Our target is a GGDEF domain-containing protein from Thermoleophilia, or possibly one domain of it: MNGSGHRRRGSDGRPRPSLIAPTPAGPLGVPDPDGVCRSIDLALSEARRGRRHLTLVAIDVHGADLDLDLTLHRVADAIRNMVRHTDGIWRDSPSSLALLLADVDGPTVEPVLARIRLRLKDAFPGVTSMGRAAAPPGVKAADLLSLARGDRDV

We start from this 92-residue minibinder: MEEERKKRIERIEDALEILEDIYFMFAFNKKMSKKEIEKKAKKELEEMEEDEDLKEFLKELKEEYKKNDGKLKIAISVYIKILRKELEELKQ

Computed backbone of the complex, before any changes:
């Protein structure tokens, strides 16, 4: 079976706001860093009220001969099959995705991140890097993104 | 609810699955030369031609191939972007 023919759409319910708003489709998915930050700040505010844990994952794609739009879309599709519909995934820059994992604390996030790392290494060898940051109290989206990006490849 | 629109969406999605798999074979297959990948890709595209629902996409891809000086990897990436734009418009 050749890399699976998973249909990425899916439901009649249409994409949930926390996951699908910034679909990283080629020319159709223009990066929206301000919109991504607003979405992450909303989720941080909601998590604060519910005292829930959030982890932000920053995923970069790089490669001299890659079409970044196509590659980011393929990466996002692969990750969507591995996360819950309540988790957010956005294109926050021309070469990067932000993934927000809800209700995942430090011990429970590690198996999820390990699966994602393995999938990305297998499907996109040598062209992805990944970092993460657990959200501290009161953090803003921009700072959380910076923390996650600073963690890349570690 | 538009039946023809749903069928068009499904056909584009099926075509995109095939075309993206070919594109990423160019990007990530390290065991084959560029010419060997191109030969395999053309064979898979010929199989796509036998599908009544997908053969029109092959015709359009051939036009992109000509526009891009016979560079199959580039033509495929350009055509994928065209199809994704249409898909987004159909789904809005």
């Amino acid at each position: 079976m050749n890399g699976s023919g998973h249909r990425r759409r899916g439901s009649d319910g249409r994409p949930r706001p926390s996951l699908i708003a910034p679909t990283p489709a080629g020319p159709l998915g223009v990066p929206d860093p301000d919109g991504v930050c607003r979405s992450i700040d909303l989720a941080l505010s909601e998590a604060r009220r519910g005292r829930r844990h959030l982890t932000l994952v920053a995923i970069d794609v790089h490669g001299a001969d890659l079409d970044l739009d196509l590659t980011l879309h393929r990466v996002a599709d692969a990750i969507r099959n591995m996360v819950r519909h309540t988790d957010g995934i956005w294109r926050d820059s021309p070469s990067s995705l932000a993934l927000l994992l809800a209700d995942v604390d430090g011990p429970t996030v590690e198996p999820v991140l390990a699966r994602i790392r393995l999938r990305l290494k297998d499907a996109f060898p040598g062209v992805t890097s990944m970092g993460r940051a657990a959200a501290p109290p009161g953090v803003k989206a921009a700072d959380l993104l910076s923390l996650a990006r600073g963690d890349r490849d570690v | 609810m538009e039946e023809e629109r749903k069928k068009r969406i499904e056909r584009i999605e099926d075509a995109l699955e095939i075309l993206e798999d070919i594109y990423f074979m160019f990007a990530f297959n390290k065991k084959m030369s560029k010419k060997e990948i191109e030969k395999k890709a053309k064979k898979e595209l010929e199989e796509m031609e036998e599908d009544e629902d997908l053969k029109e996409f092959l015709k359009e891809l051939k036009e992109e191939y000509k526009k891009n000086d016979g560079k199959l990897k580039i033509a495929i990436s350009v055509y994928i972007k065209i199809l994704r734009k249409e898909l987004e418009e159909l789904k809005q």

The site on the target has a helical part, made of D69, L70, T71, H73, R74 and A123, and a loop part, made of D65, L66, D67, F124, P125 and V127. The binder faces this mix of oily and charged side chains with its first and fourth helices. Every structure here, and every effect of a sequence change, is computed rather than measured. We compare each candidate with the template, the best design so far, from which it is made.

Let's begin in helix 4 with K81A, which replaces a lysine that forms a salt bridge with target D67. Computed binding goes down, and no reliable pose emerges. Alanine cannot pair with an aspartate, so the missing charge is the likely cause.

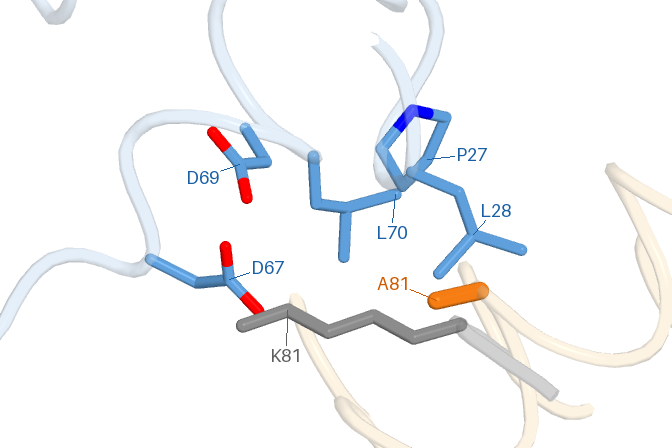
K81A, with the old side chain in gray, the new one in orange, and target residues including D67 and D69 in blue. Here and below, any dashes link polar atoms that lie close in one sampled model; the text follows the consensus of the predictions, so the two can differ.

In helix 1, Y23F takes the hydroxyl off a tyrosine that hydrogen-bonds to the backbone of target D67 and rests on target L70. The modelled interaction gets weaker. The binder cannot be placed with confidence, but the chemistry suggests that the hydrogen bond matters.

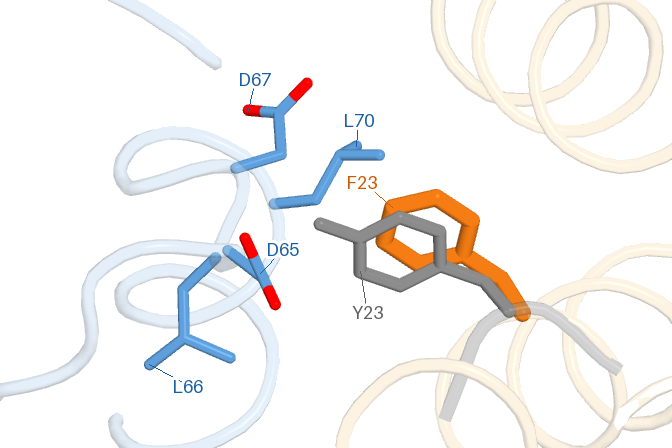
Y23F beside target D65, L66, D67 and L70.

E13Q neutralizes a helix 1 glutamate that has no consistent contact with the target. Computed binding stays about level, so we keep the template. The pose moves, but the glutamine finds no lasting partner either.

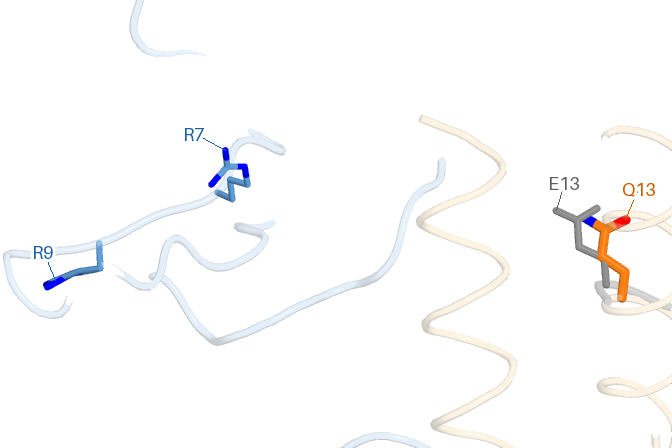
E13Q with target R7 and R9.

Now take R84W, in helix 4, where the arginine lies against target H73 and hydrogen-bonds to it. The modelled interaction gets much stronger, and this becomes the template. In an adjusted pose, the tryptophan covers target P27, D69, L70 and H73, while binder S77 meets target D67 and binder K81 meets target D69. The broad ring probably buries more surface than the flexible arginine could.

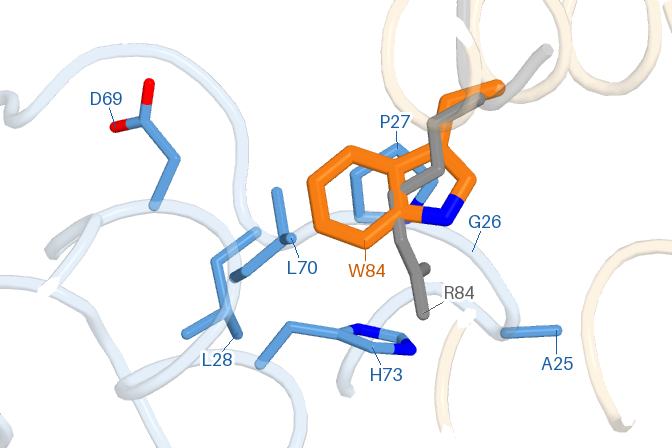
R84W among target residues including P27, D69, L70 and H73.

Y23F/F24L changes neighbors in helix 1: the tyrosine bonded to the backbone of target D67, and a phenylalanine lying across target L70, T71 and R74. Computed binding falls sharply. F23 touches target D67 and L70 without the hydrogen bond, and L24 sits against target R74 and F124. The binder shifts, gaining contacts through its E20 and W84 but losing others through its K73, S77 and K81. We cannot divide the blame between the substitutions.

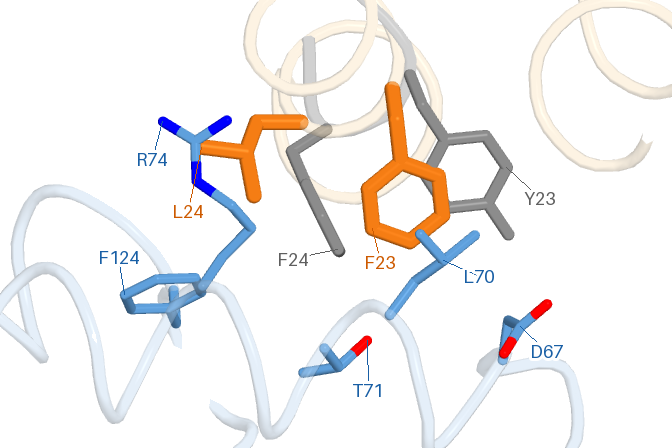
Y23F/F24L with target D67, L70, T71, R74 and F124, the old binder laid onto the new pose.

F24W/K73L enlarges that same phenylalanine and replaces a helix 4 lysine that holds target D65 through a salt bridge and a backbone hydrogen bond. The result is a weaker modelled interaction. In the altered pose, W24 touches only target R74, and L73 has no stable partner. Either loss could be responsible.

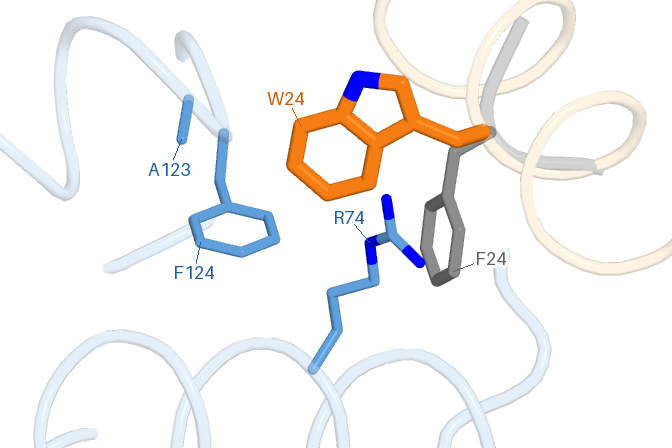
F24W with target R74, A123 and F124, the old binder laid onto the new pose.

Further along helix 1, F28L replaces a ring that nestles against target L66, F124, P125 and V127. Computed binding goes up, and L28 joins W84 in the template. The leucine keeps only target F124 and V127, and binder S77 eases away from target D67, so the contacts alone don't explain the gain. Perhaps a smaller side chain lets the helix settle more comfortably.

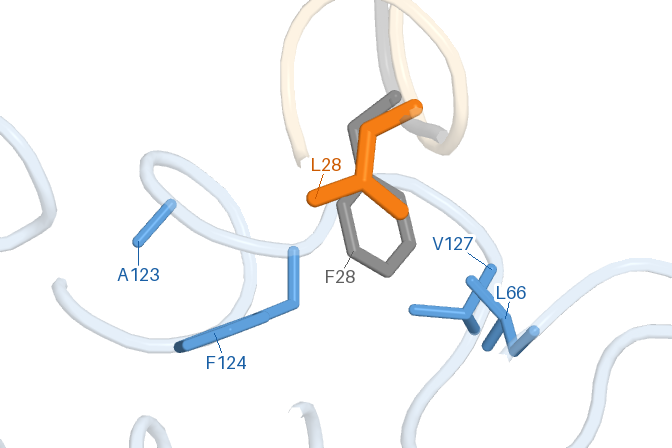
F28L with target L66, A123, F124 and V127, the old binder laid onto the new pose.

K73Y returns to the binder lysine that pairs with target D65 and bonds to its backbone. The modelled interaction weakens. The pose changes, and tyrosine, like leucine before it, makes no steady contact. This acidic loop seems to prefer a positive partner.

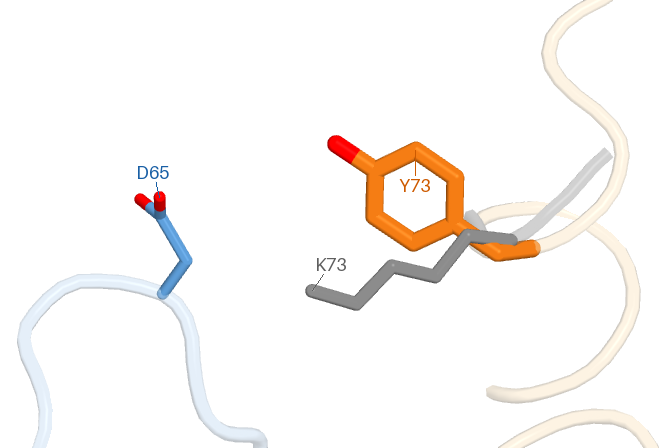
K73Y beside target D65.

What about Y23W, a larger ring in place of the tyrosine that meets target D67 and L70? Computed binding drops. The repositioned tryptophan touches target L66, D67 and L70 but makes no backbone hydrogen bond. As with phenylalanine, an aromatic ring apparently cannot stand in for the hydroxyl.

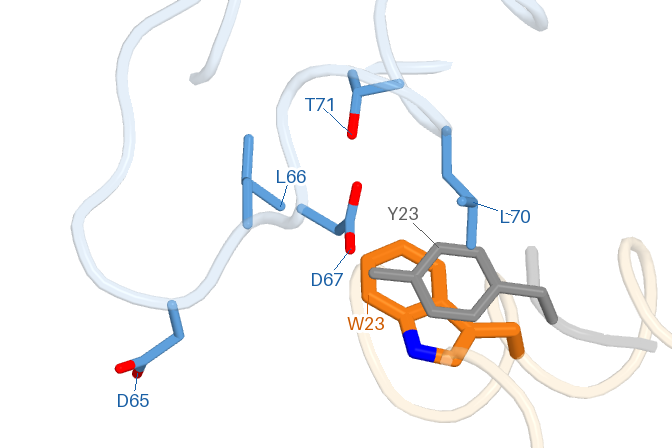
Y23W with target residues including L66, D67 and L70.

S77D replaces a helix 4 serine that only grazes target D67 and L70. Here the modelled interaction gets far weaker. The new carboxylate sits close to that of target D67, and repulsion probably drives the shift that follows. Binder K73 loses its hydrogen bond, and binder K81 no longer rests on target D69 and L70.

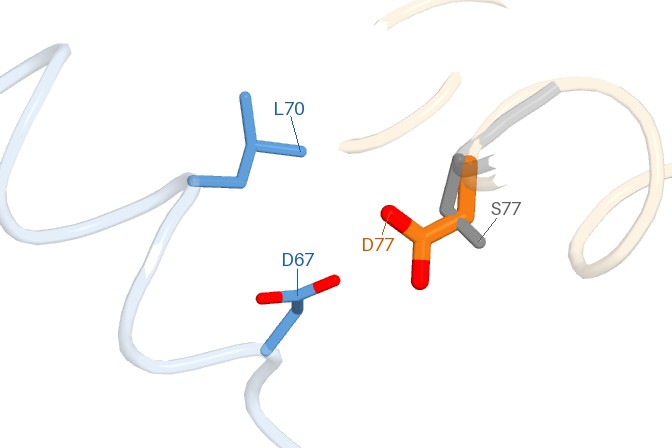
S77D with target D67 and L70, the old binder laid onto the new pose.

Back in helix 1, A27R puts arginine where an alanine brushes target L66. Computed binding goes down steeply, leaving no trustworthy pose to inspect. A long, charged side chain may simply not fit against this loop.

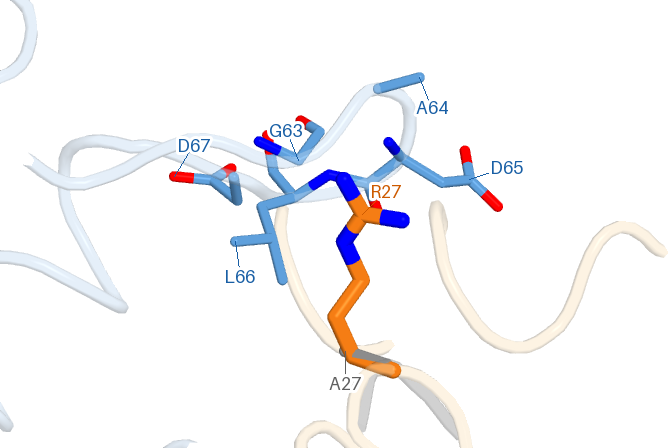
A27R near target residues G63 through D67, the variant laid onto the earlier design's pose.

E13A/E17T removes two helix 1 glutamates, the first skimming target R8 and the second target S4 and H6. The modelled interaction is essentially unchanged, and the template stays. The binder moves, and neither new residue holds a contact, which suggests those glancing encounters contribute little.

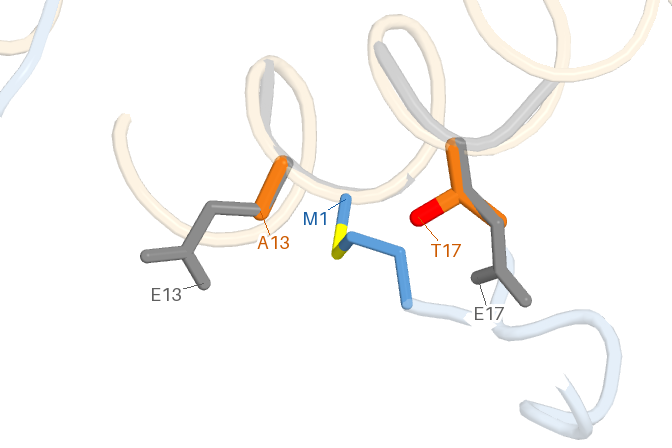
E13A/E17T with target M1, the old binder laid onto the new pose.

In helix 4, I80W/K81M changes an isoleucine resting on target L70 and a lysine that now bridges to target D67 and D69. Computed binding is much lower, and the pose is uncertain. Losing the charge would fit what we saw with K81A, though crowding by the tryptophan may also contribute.

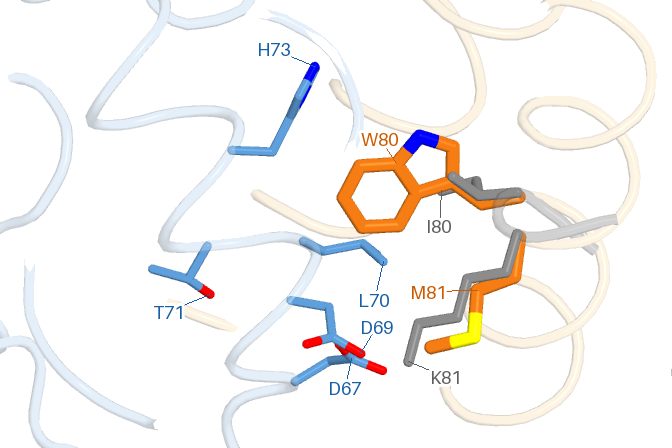
I80W/K81M with target residues including D67, D69 and L70, the variant laid onto the earlier design's pose.

Now consider F24W alone, replacing the phenylalanine on target L70, T71 and R74. The modelled interaction weakens greatly. Tryptophan touches the same residues, but the binder shifts, and its E20 and D21 lose their salt bridges to target R74. The extra bulk seems to disturb the neighboring interactions.

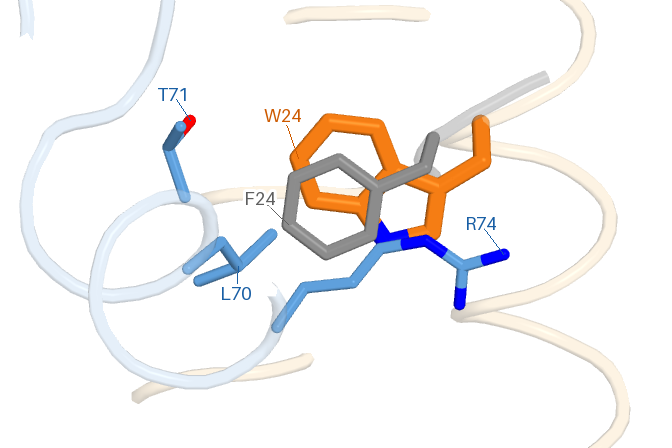
F24W against target L70, T71 and R74.

M1S/E20Y changes the binder's first residue, which has no regular target contact, and a helix 1 glutamate paired with target R74. Computed binding rises, and both substitutions enter the template. Y20 lies on target L70 and R74 and hydrogen-bonds to target H73. As the pose adjusts, binder E17 takes over from binder D21 in pairing with target R74, binder F24 reaches target F124, and binder K81 leaves target L70. Since S1 still has no partner, the tyrosine is the likelier cause, although it is not tested alone.

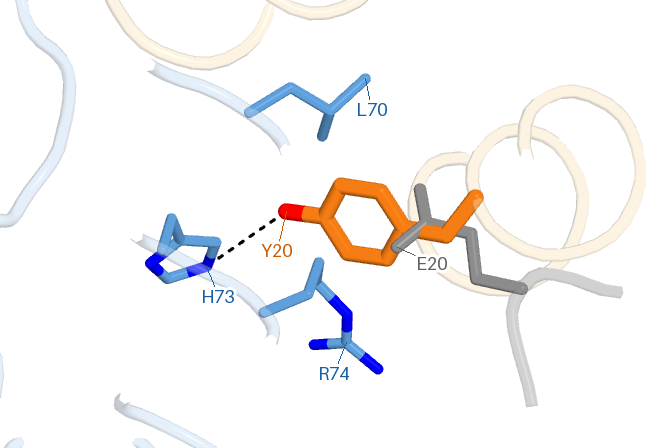
E20Y with target L70, H73 and R74.

N68K adds a charge in helix 3, at an asparagine with no persistent target contact. Computed binding hardly moves, and the template is retained. Despite a change in pose, the lysine also stays clear of the target.

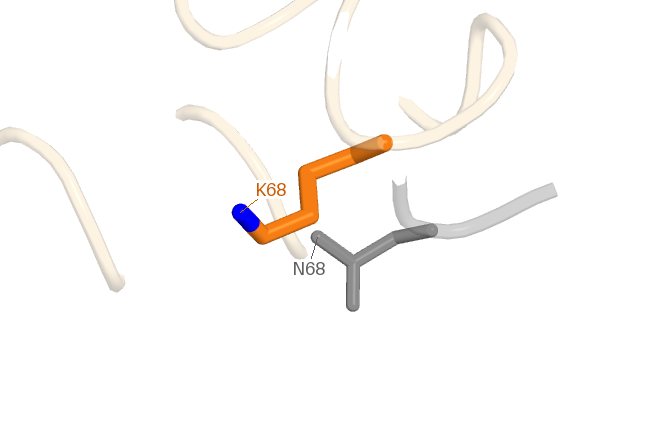
N68K, with no target residue close enough to be drawn.

The best design overall carries M1S/E20Y/F28L/R84W. Its predicted interface is confident, and its modelled interaction is far stronger than that of the starting design. Here is its sequence: SEEERKKRIERIEDALEILYDIYFMFALNKKMSKKEIEKKAKKELEEMEEDEDLKEFLKELKEEYKKNDGKLKIAISVYIKILWKELEELKQ

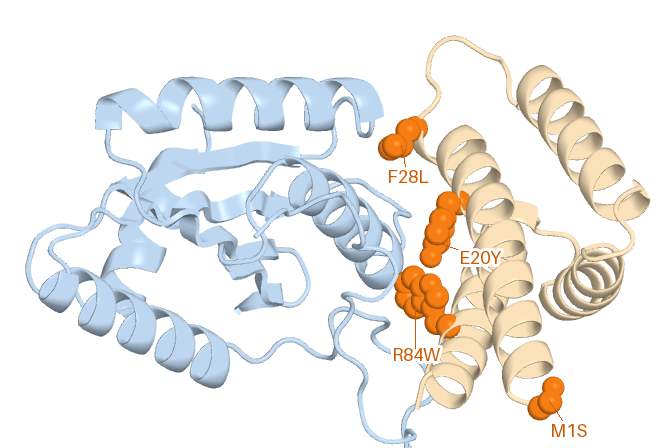
The whole final complex, with the target in pale blue, the binder in pale orange, and side chains that differ from the start as orange spheres.

So what does this target want? The predictions favor a nonpolar cluster around target L70, built from binder Y20, Y23, F24, I80 and W84, with the tryptophan giving the clearest gain. The choice of ring appears to matter: tyrosines at 20 and 23 add hydrogen bonds to target H73 and the target D67 backbone, while position 24 does better with phenylalanine than tryptophan. At binder position 28, leucine is favored over phenylalanine against target F124 and V127.

Around that cluster, the predictions favor complementary charges, with binder K73 and K81 facing target D65, D67 and D69, and an acidic side chain within reach of target R74. On the binder, they argue against removing those lysines or the hydroxyl at 23, enlarging the ring at 24, and replacing the small residues at 27 and 77 with arginine and aspartate, respectively.